Engineer: The target is an HTH hxlR-type domain-containing protein from Actinomycetes.

Target sequence: MTRSRAQDPNVCGVTAAIAVIDGKWKTILLWLLESSPHRPGELRRRLPGLTEKVLTQTLREMETDGLVHREVHDVRPLKTVYSLTAFGRELSEALAPVSDWGHRCLEKLAESQPVS

Starting minibinder sequence: SSSSSREKSKMARIQLFLVNPDTTVEEMEAIAEMLGPEYPIVKKYVEILKKLSKEERRELYRGMLEILARSLEEMRRRRSGSQ

Computed backbone of the complex, before any changes:
């Protein structure tokens, strides 16, 4: 069952968040692109295990969802650069409370785990 | 301060990657190594997460997405005016 959750105004907020950022590499790519625009090769070199095929697919999904902007420079060889959109930067503001909750959960799990 | 908010946002992105049930232990460790000694908490997170089942990680991941969804809704309401 597949539908564009980010484009359906009647879908709940959790579903919309899943559609926008659900993907193993998406949150790390958002982090790297917040500091500066990047070429795909630069992103791959920083992220071991990320293949060109997966990176390209992931970036295209993020472009479709309005998180990144792809710019092709008319030089030889062609140069493609990705950067965050205004919406991608707004996501940064929305993520701050997530860190606090995640930190509290992980600390709670550490307290309940046996120590050998 | 705005630098504190950016650090929290950076940490949220890292946490979401680490908690994602499809992220392998090797990938968790690679991110911890890339961040280095300035972020020792990330190694602690990795050790905790290695002990969780995939289902436990999925539930944590979903909870984090719920917080994000609420935060996004709040931002949209503030920028569009009051209800």

Analyst: Every structure and outcome here is a computed prediction, not a measurement.

Engineer: Would changing binder Met75 to Gln mature affinity?

Analyst: No, predicted affinity stays flat. Met75, in the binder's fourth helix, packs against target Glu90, Glu93 and Ala94. Gln trades that for a hydrogen bond to the Glu90 backbone, apparently an even exchange on this polar patch. The starting design remains the baseline.

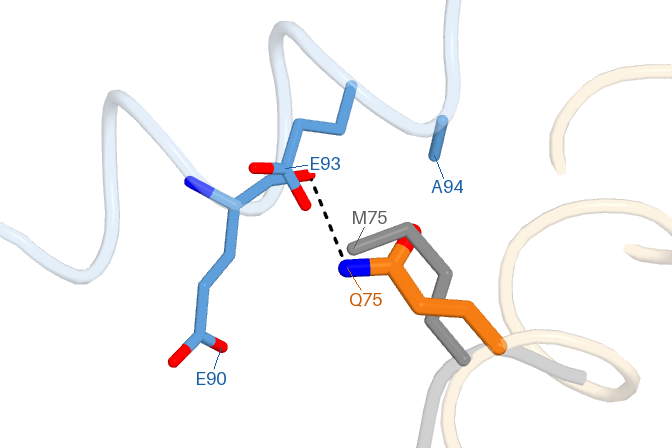
Met75 to Gln beside target Glu90, Glu93 and Ala94, with the old side chain gray, the new one orange and target residues blue. Here and below, any dashes link polar atoms that lie close in one sampled model; the text goes by what most predictions agree on, which may be fewer bonds.

Engineer: Is a design with Ile48 to Val and Glu66 to Ala worth synthesizing for tighter binding?

Analyst: Probably not; predicted binding looks unchanged. In the third helix, the shorter Val keeps target Leu109 and Ala110 but no longer reaches Leu106. In the fourth, Ala gives up the contact Glu66 makes with target Val14. Both lost contacts seem dispensable, and the baseline stands.

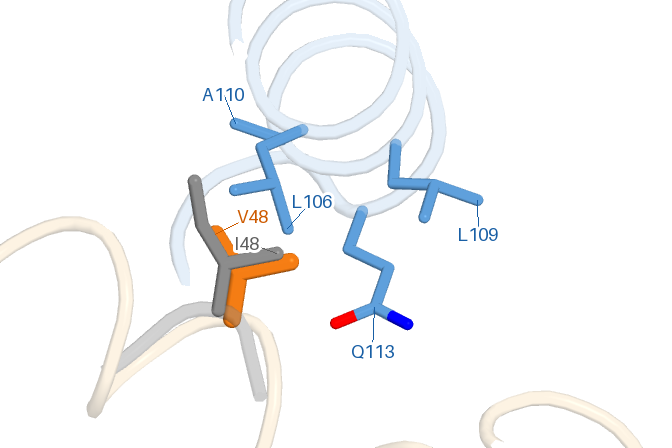
Ile48 to Val, with target Leu106, Leu109 and Ala110.

Engineer: Is binding better after Leu16 to Gln and Leu52 to Ile?

Analyst: No, it's predicted to be worse. Position 16, in the first helix, still touches target Thr27, and position 52, in a loop, still touches target Leu109, so those contacts don't explain it. A polar amide may sit poorly near target Ile21, Leu95 and Val98, but either substitution could be responsible.

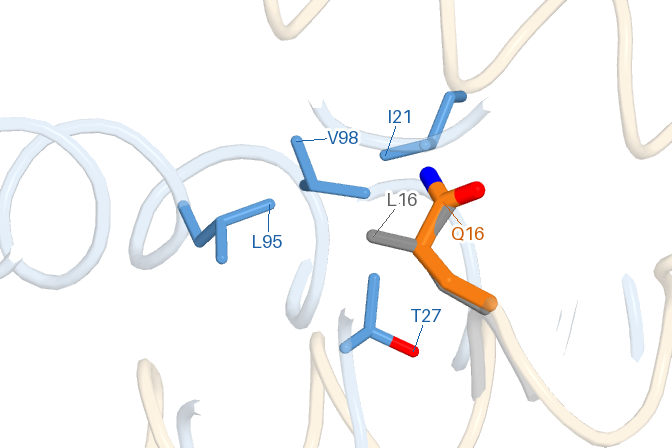
Leu16 to Gln, with target Ile21, Thr27, Leu95 and Val98.

Engineer: Could Gln15 to Ser with Phe17 to Leu give the binder a tighter hold?

Analyst: No, the modelled hold is far looser. Both sit in the first helix. Phe17 lies against target Lys24, Trp25 and Ile28, and Leu loses Trp25, while Ser loses the contact of Gln15 with target Gly102. Shrinking both side chains probably leaves this helix poorly seated.

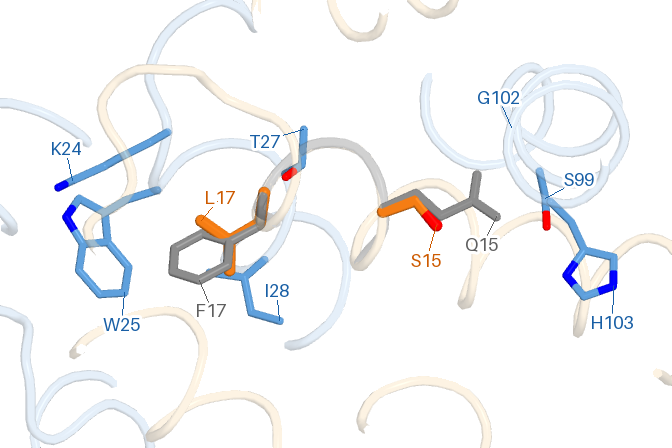
Gln15 to Ser and Phe17 to Leu, with target Lys24, Trp25, Ile28 and Gly102.

Engineer: Would Phe17 to Met with Ala69 to Leu count as affinity-maturing?

Analyst: No, the pair erodes predicted affinity. Met keeps target Lys24 and Trp25 but misses Ile28. In the fourth helix, the bulkier Leu69 keeps target Val14 and swaps Gly13 for Ile18, while neighboring binder Leu65 and Leu68 lose some packing. The missing ring or the added bulk could be the cause.

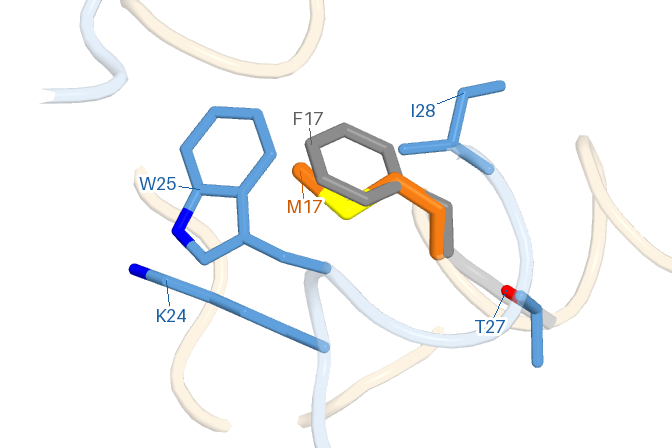
Phe17 to Met, with target Lys24, Trp25 and Ile28.

Engineer: If I want tighter binding, is Tyr61 to Met worth making?

Analyst: Yes, likely worth it, as predicted binding improves. Tyr61, in the fourth helix, only grazes target Ile21, whereas Met packs against it, and binder Leu65 gains target Ala17. A flexible, nonpolar chain seems to fit this aliphatic surface better than a rigid ring. This design becomes the baseline.

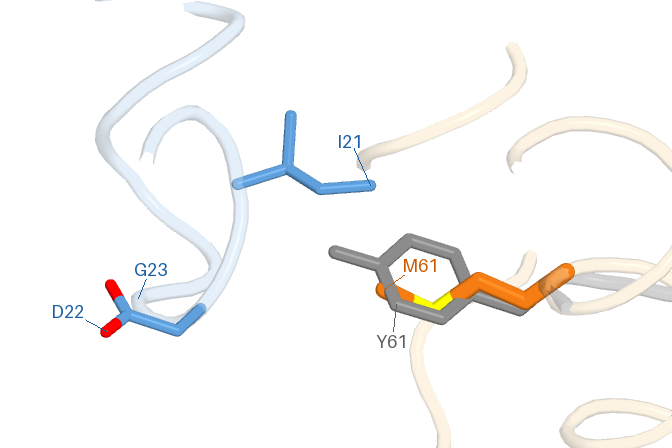
Tyr61 to Met, with target Ile21, Asp22 and Gly23.

Engineer: Does binding improve with Arg6 to Trp and Phe17 to Ile?

Analyst: No, it's predicted to be far worse. Near the start of the first helix, Trp packs against target Glu34, which Arg6 hardly reaches. But Ile17 loses target Ile28, and binder Asn20 and Glu27 lose their packing on target Lys24 and Trp25, respectively. Removing the ring may unsettle that patch, though Trp6 could share the blame.

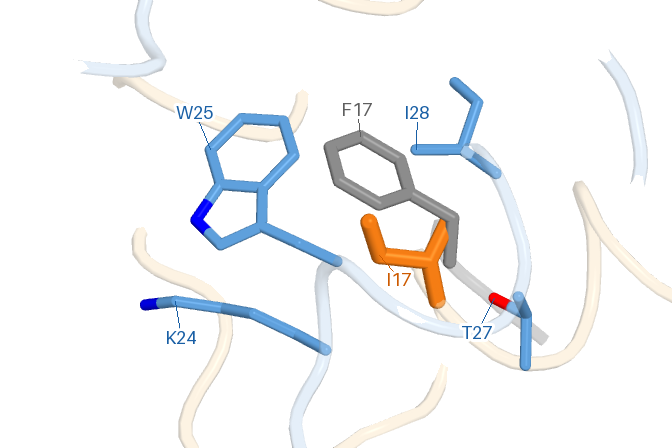
Phe17 to Ile, with target Lys24, Trp25 and Ile28.

Engineer: Could Leu60 to Ile and Ala69 to Thr tighten the hold?

Analyst: Yes, the prediction is a tighter hold. In the fourth helix, position 60 keeps target Cys105 and exchanges Leu109 for Trp101, whose broad ring may suit the branched Ile. Thr69 touches target Gly13 and Val14, just as Ala does. Neither substitution can be credited alone, and both enter the baseline.

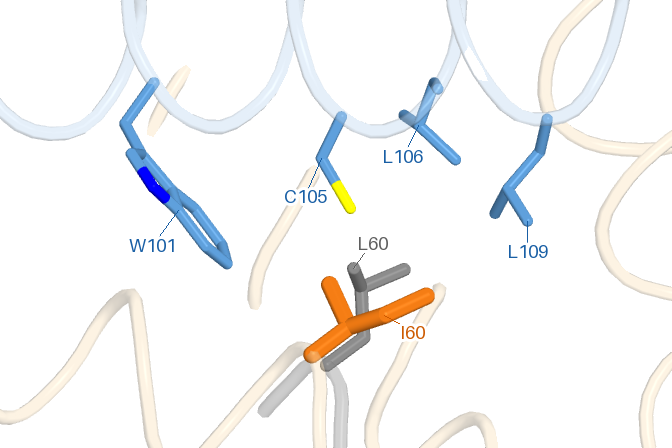
Leu60 to Ile, with target Trp101, Cys105 and Leu109.

Engineer: Would Arg13 to Asp be an affinity-maturing change?

Analyst: No, computed affinity stays flat, so the baseline holds. From the first helix, Arg13 packs against target Thr27, Leu30, Trp31 and Leu95, forms a salt bridge with Glu34 and hydrogen-bonds to Ser92. Asp keeps Thr27 and Trp31 and bonds to the Trp31 backbone, but puts a negative charge near Glu34. That this costs so little suggests Arg's polar contacts bring little net benefit.

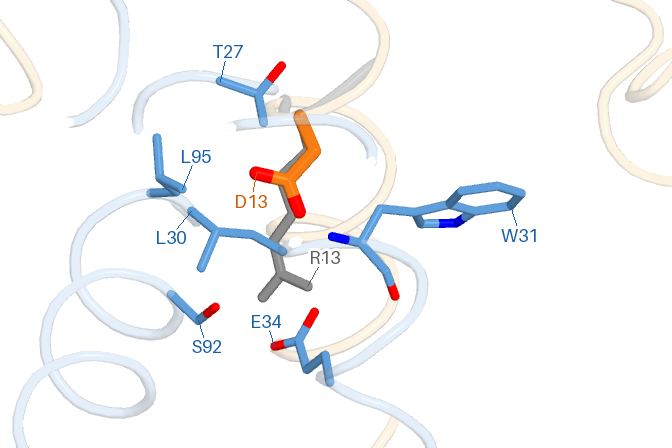
Arg13 to Asp, with target Thr27, Leu30, Trp31 and Glu34.

Engineer: Is the reversion of Met61 to Tyr worth synthesizing?

Analyst: No, it's expected to bind worse. Tyr now packs against target Ile21, as Met does, and even adds a hydrogen bond to its backbone. The contacts don't account for the loss, but this single substitution confirms the predicted preference for Met, which stays.

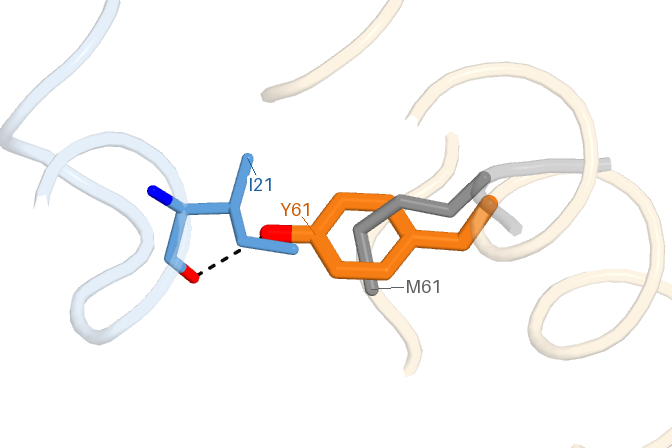
Met61 to Tyr, with target Ile21.

Engineer: Is binding better after Phe17 to Tyr and Met75 to Gln?

Analyst: No, it's worse in the prediction. Tyr keeps target Lys24, Trp25 and Ile28, although binder Glu27 slips off Trp25. Gln75 hydrogen-bonds to target Glu93 and the Glu90 backbone but loses Ala94. These small shifts offer no clear explanation.

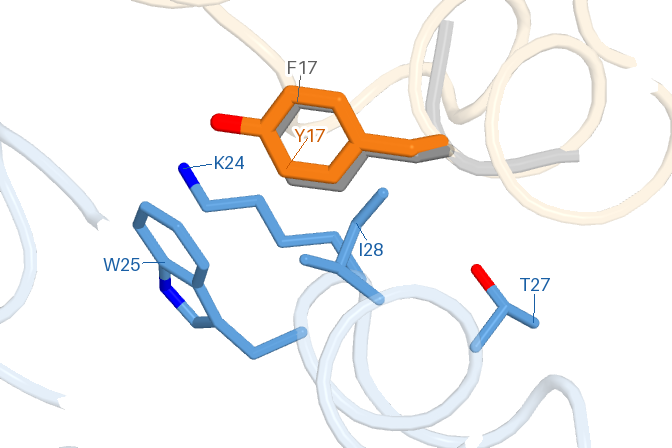
Phe17 to Tyr, with target Lys24, Trp25 and Ile28.

Engineer: Could Arg13 to Met with Thr69 to Ala give a tighter hold?

Analyst: Yes, the modelled hold is tighter. Met gives up the salt bridge to target Glu34 but packs against Thr27, Leu30, Trp31, Ser92 and Leu95, and binder Ile14 and Tyr39 gain contact with target Trp31. Ala69 keeps target Val14 and loses Gly13. Met plausibly fills a largely nonpolar pocket without burying a charge, though its effect isn't isolated. Both substitutions join the baseline.

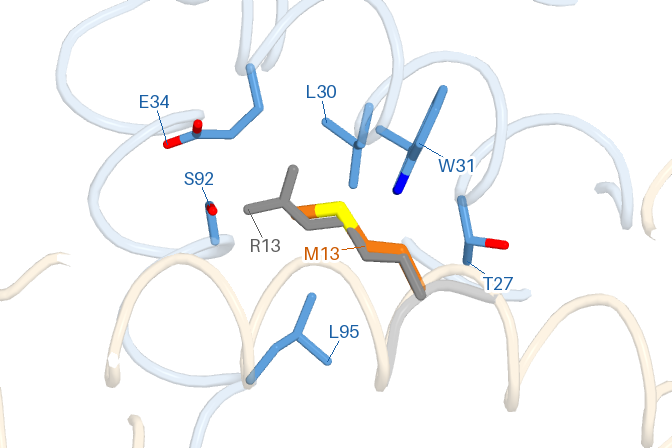
Arg13 to Met, with target Thr27, Leu30, Trp31, Ser92 and Leu95.

Engineer: Would Met13 to Arg together with Met61 to Arg mature affinity?

Analyst: No, they erode predicted affinity. Arg13 regains its salt bridge to target Glu34, and Arg61 forms one with target Asp22. However, position 61 leaves target Ile21, and binder Ile14 and Ile31 lose target Trp31 and Ile28, respectively. Charged groups are costly to strip of water, so the new bridges may not repay the lost nonpolar packing.

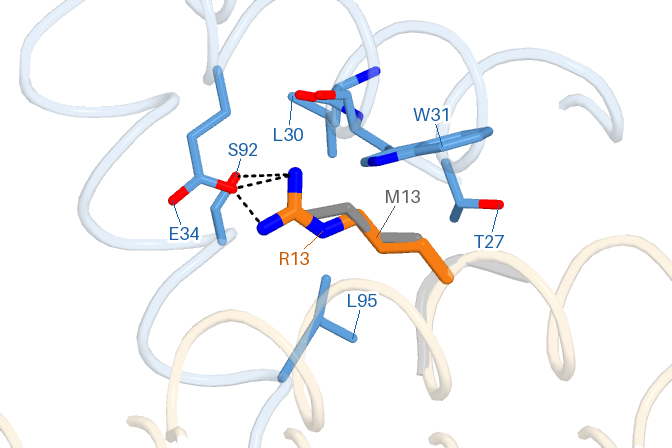
Met13 to Arg, with target Leu30, Trp31, Glu34 and Ser92.

Engineer: Is Arg79 to Ala worth making for tighter binding?

Analyst: Probably not; computed binding looks unchanged, and the baseline stays. Arg79, at the end of the fourth helix, forms a salt bridge with target Glu90, while Ala makes no lasting contact. The bridge probably adds little because water competes for charges at the edge of an interface.

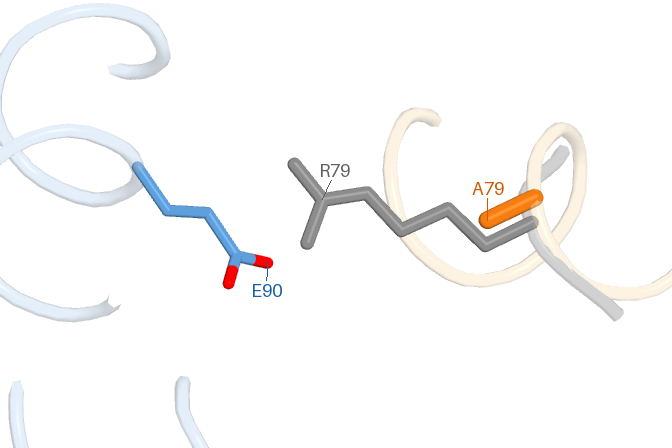
Arg79 to Ala, with target Glu90.

Engineer: Is binding any better with Ile48 to Val and Gly63 to Ala?

Analyst: Not better; the prediction is unchanged. Val again loses target Leu106, this time adding a backbone hydrogen bond to Gln113. In the fourth helix, the methyl of Ala63 rests on target Trp101, which Gly scarcely meets. The gains and losses may cancel or simply be small, and neither substitution is kept.

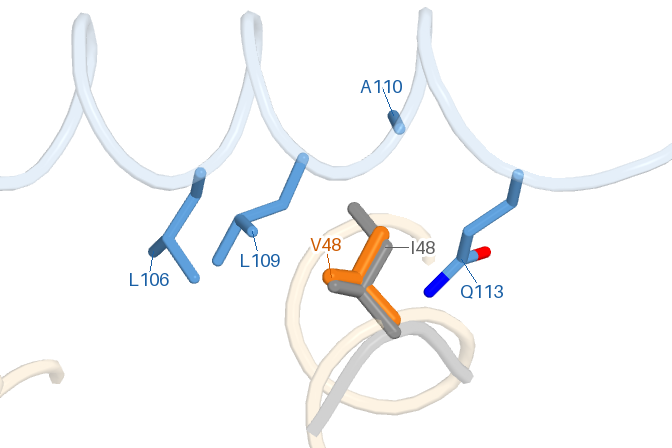
Ile48 to Val, with target Leu106, Leu109, Ala110 and Gln113.

Engineer: Could Ser9 to Trp and Met34 to Val strengthen the hold?

Analyst: No, the predicted hold is looser. Ser9, in the first helix, hydrogen-bonds to the backbone of target Ser92 and Ala96, and Trp replaces those bonds with broad packing. In the second helix, Met34 reaches target Trp31, Arg46 and Leu47, whereas the short Val touches only Pro48. Either loss could outweigh the surface Trp adds.

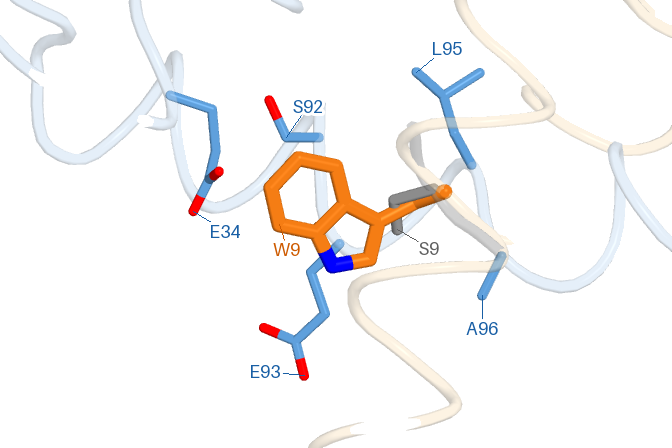
Ser9 to Trp, with target Glu34, Ser92, Leu95 and Ala96.

Engineer: On the current baseline, would Phe17 to Tyr with Met75 to Gln mature affinity?

Analyst: No, predicted affinity stays flat, so neither is kept. Tyr retains target Lys24, Trp25 and Ile28 and adds a backbone hydrogen bond to Thr27. Gln75 again trades packing for a bond to the target Glu90 backbone. This pair does worse on the earlier baseline, so its effect seems to depend on the surrounding sequence.

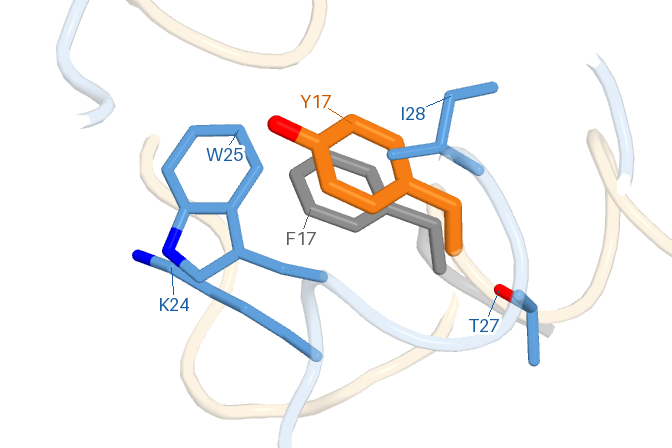
Phe17 to Tyr, with target Lys24, Trp25, Thr27 and Ile28.

Engineer: Is a design with Ser9 to Val and Lys10 to Leu worth synthesizing?

Analyst: No, it's expected to bind worse. Val touches target Ser92 and Ala96 but has no hydroxyl for bonding to their backbone. Next door, Leu keeps target Trp31 but loses the hydrogen bond from Lys10 to target Ser35. Some packing elsewhere goes too. This stretch of the first helix seems to need polar groups, though the two effects can't be separated.

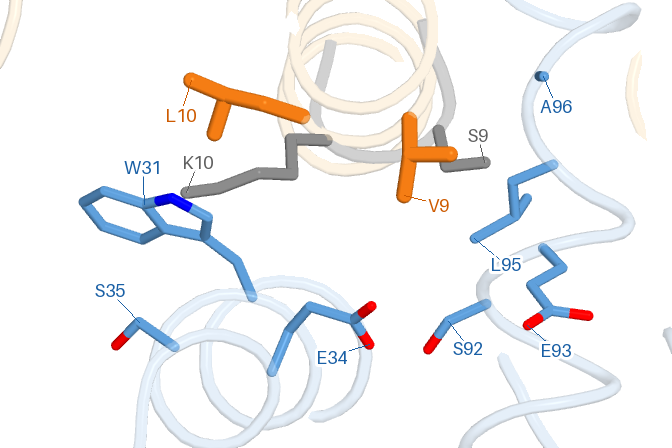
Ser9 to Val and Lys10 to Leu, with target Trp31, Ser35, Ser92 and Ala96.

Engineer: Could Thr24 to Asn give the binder a tighter hold?

Analyst: No, the modelled hold stays similar. Binder Thr24 sits in a loop and only brushes target Lys24, and Asn makes no persistent contact. There is apparently little to gain or lose in this swap, and the baseline stands.

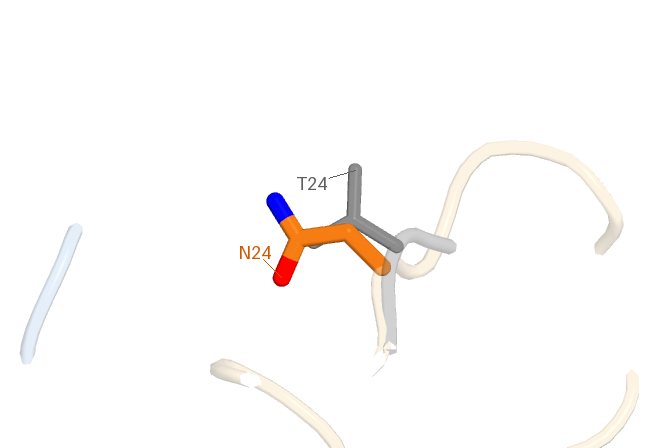
Thr24 to Asn, with no target residue close enough to be drawn.

Engineer: Which design is best overall?

Analyst: The one carrying Arg13 to Met, Leu60 to Ile and Tyr61 to Met, with position 69 back at Ala. It is predicted to bind far better than the start, and its modelled interface is confident.

Final sequence: SSSSSREKSKMAMIQLFLVNPDTTVEEMEAIAEMLGPEYPIVKKYVEILKKLSKEERREIMRGMLEILARSLEEMRRRRSGSQ

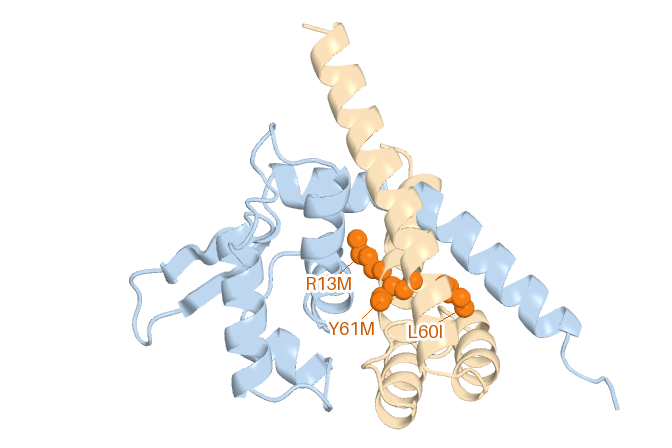
The final complex, with the target pale blue, the binder pale orange and side chains that differ from the start as orange spheres.

Engineer: What does this target want from a binder?

Analyst: The predictions favor close nonpolar packing, chiefly from the first and fourth helices. They favor Met61 against target Ile21, the only gain isolated by a single substitution. Met13, between target Leu30, Trp31 and Leu95, and Ile60 each arrive with a partner, so their support is less direct. Binder Met64, Ile67 and Leu68 cover the target's nonpolar stretch from Ala94 to Trp101, though no design varies them.

The paired substitutions suggest keeping an aromatic ring at binder position 17, preferably Phe, against target Lys24, Trp25 and Ile28. They also point to a small hydrogen-bonding Ser at 9 and a long Met at 34 reaching target Trp31. Positions 24, 48, 75 and 79 tolerate the replacements tried.

The predictions argue against aliphatic side chains at 17, nonpolar ones at 9, and Tyr at 61. They also discourage giving up nonpolar packing for a salt bridge, since extra polar contacts alone are no sign of tighter predicted binding here.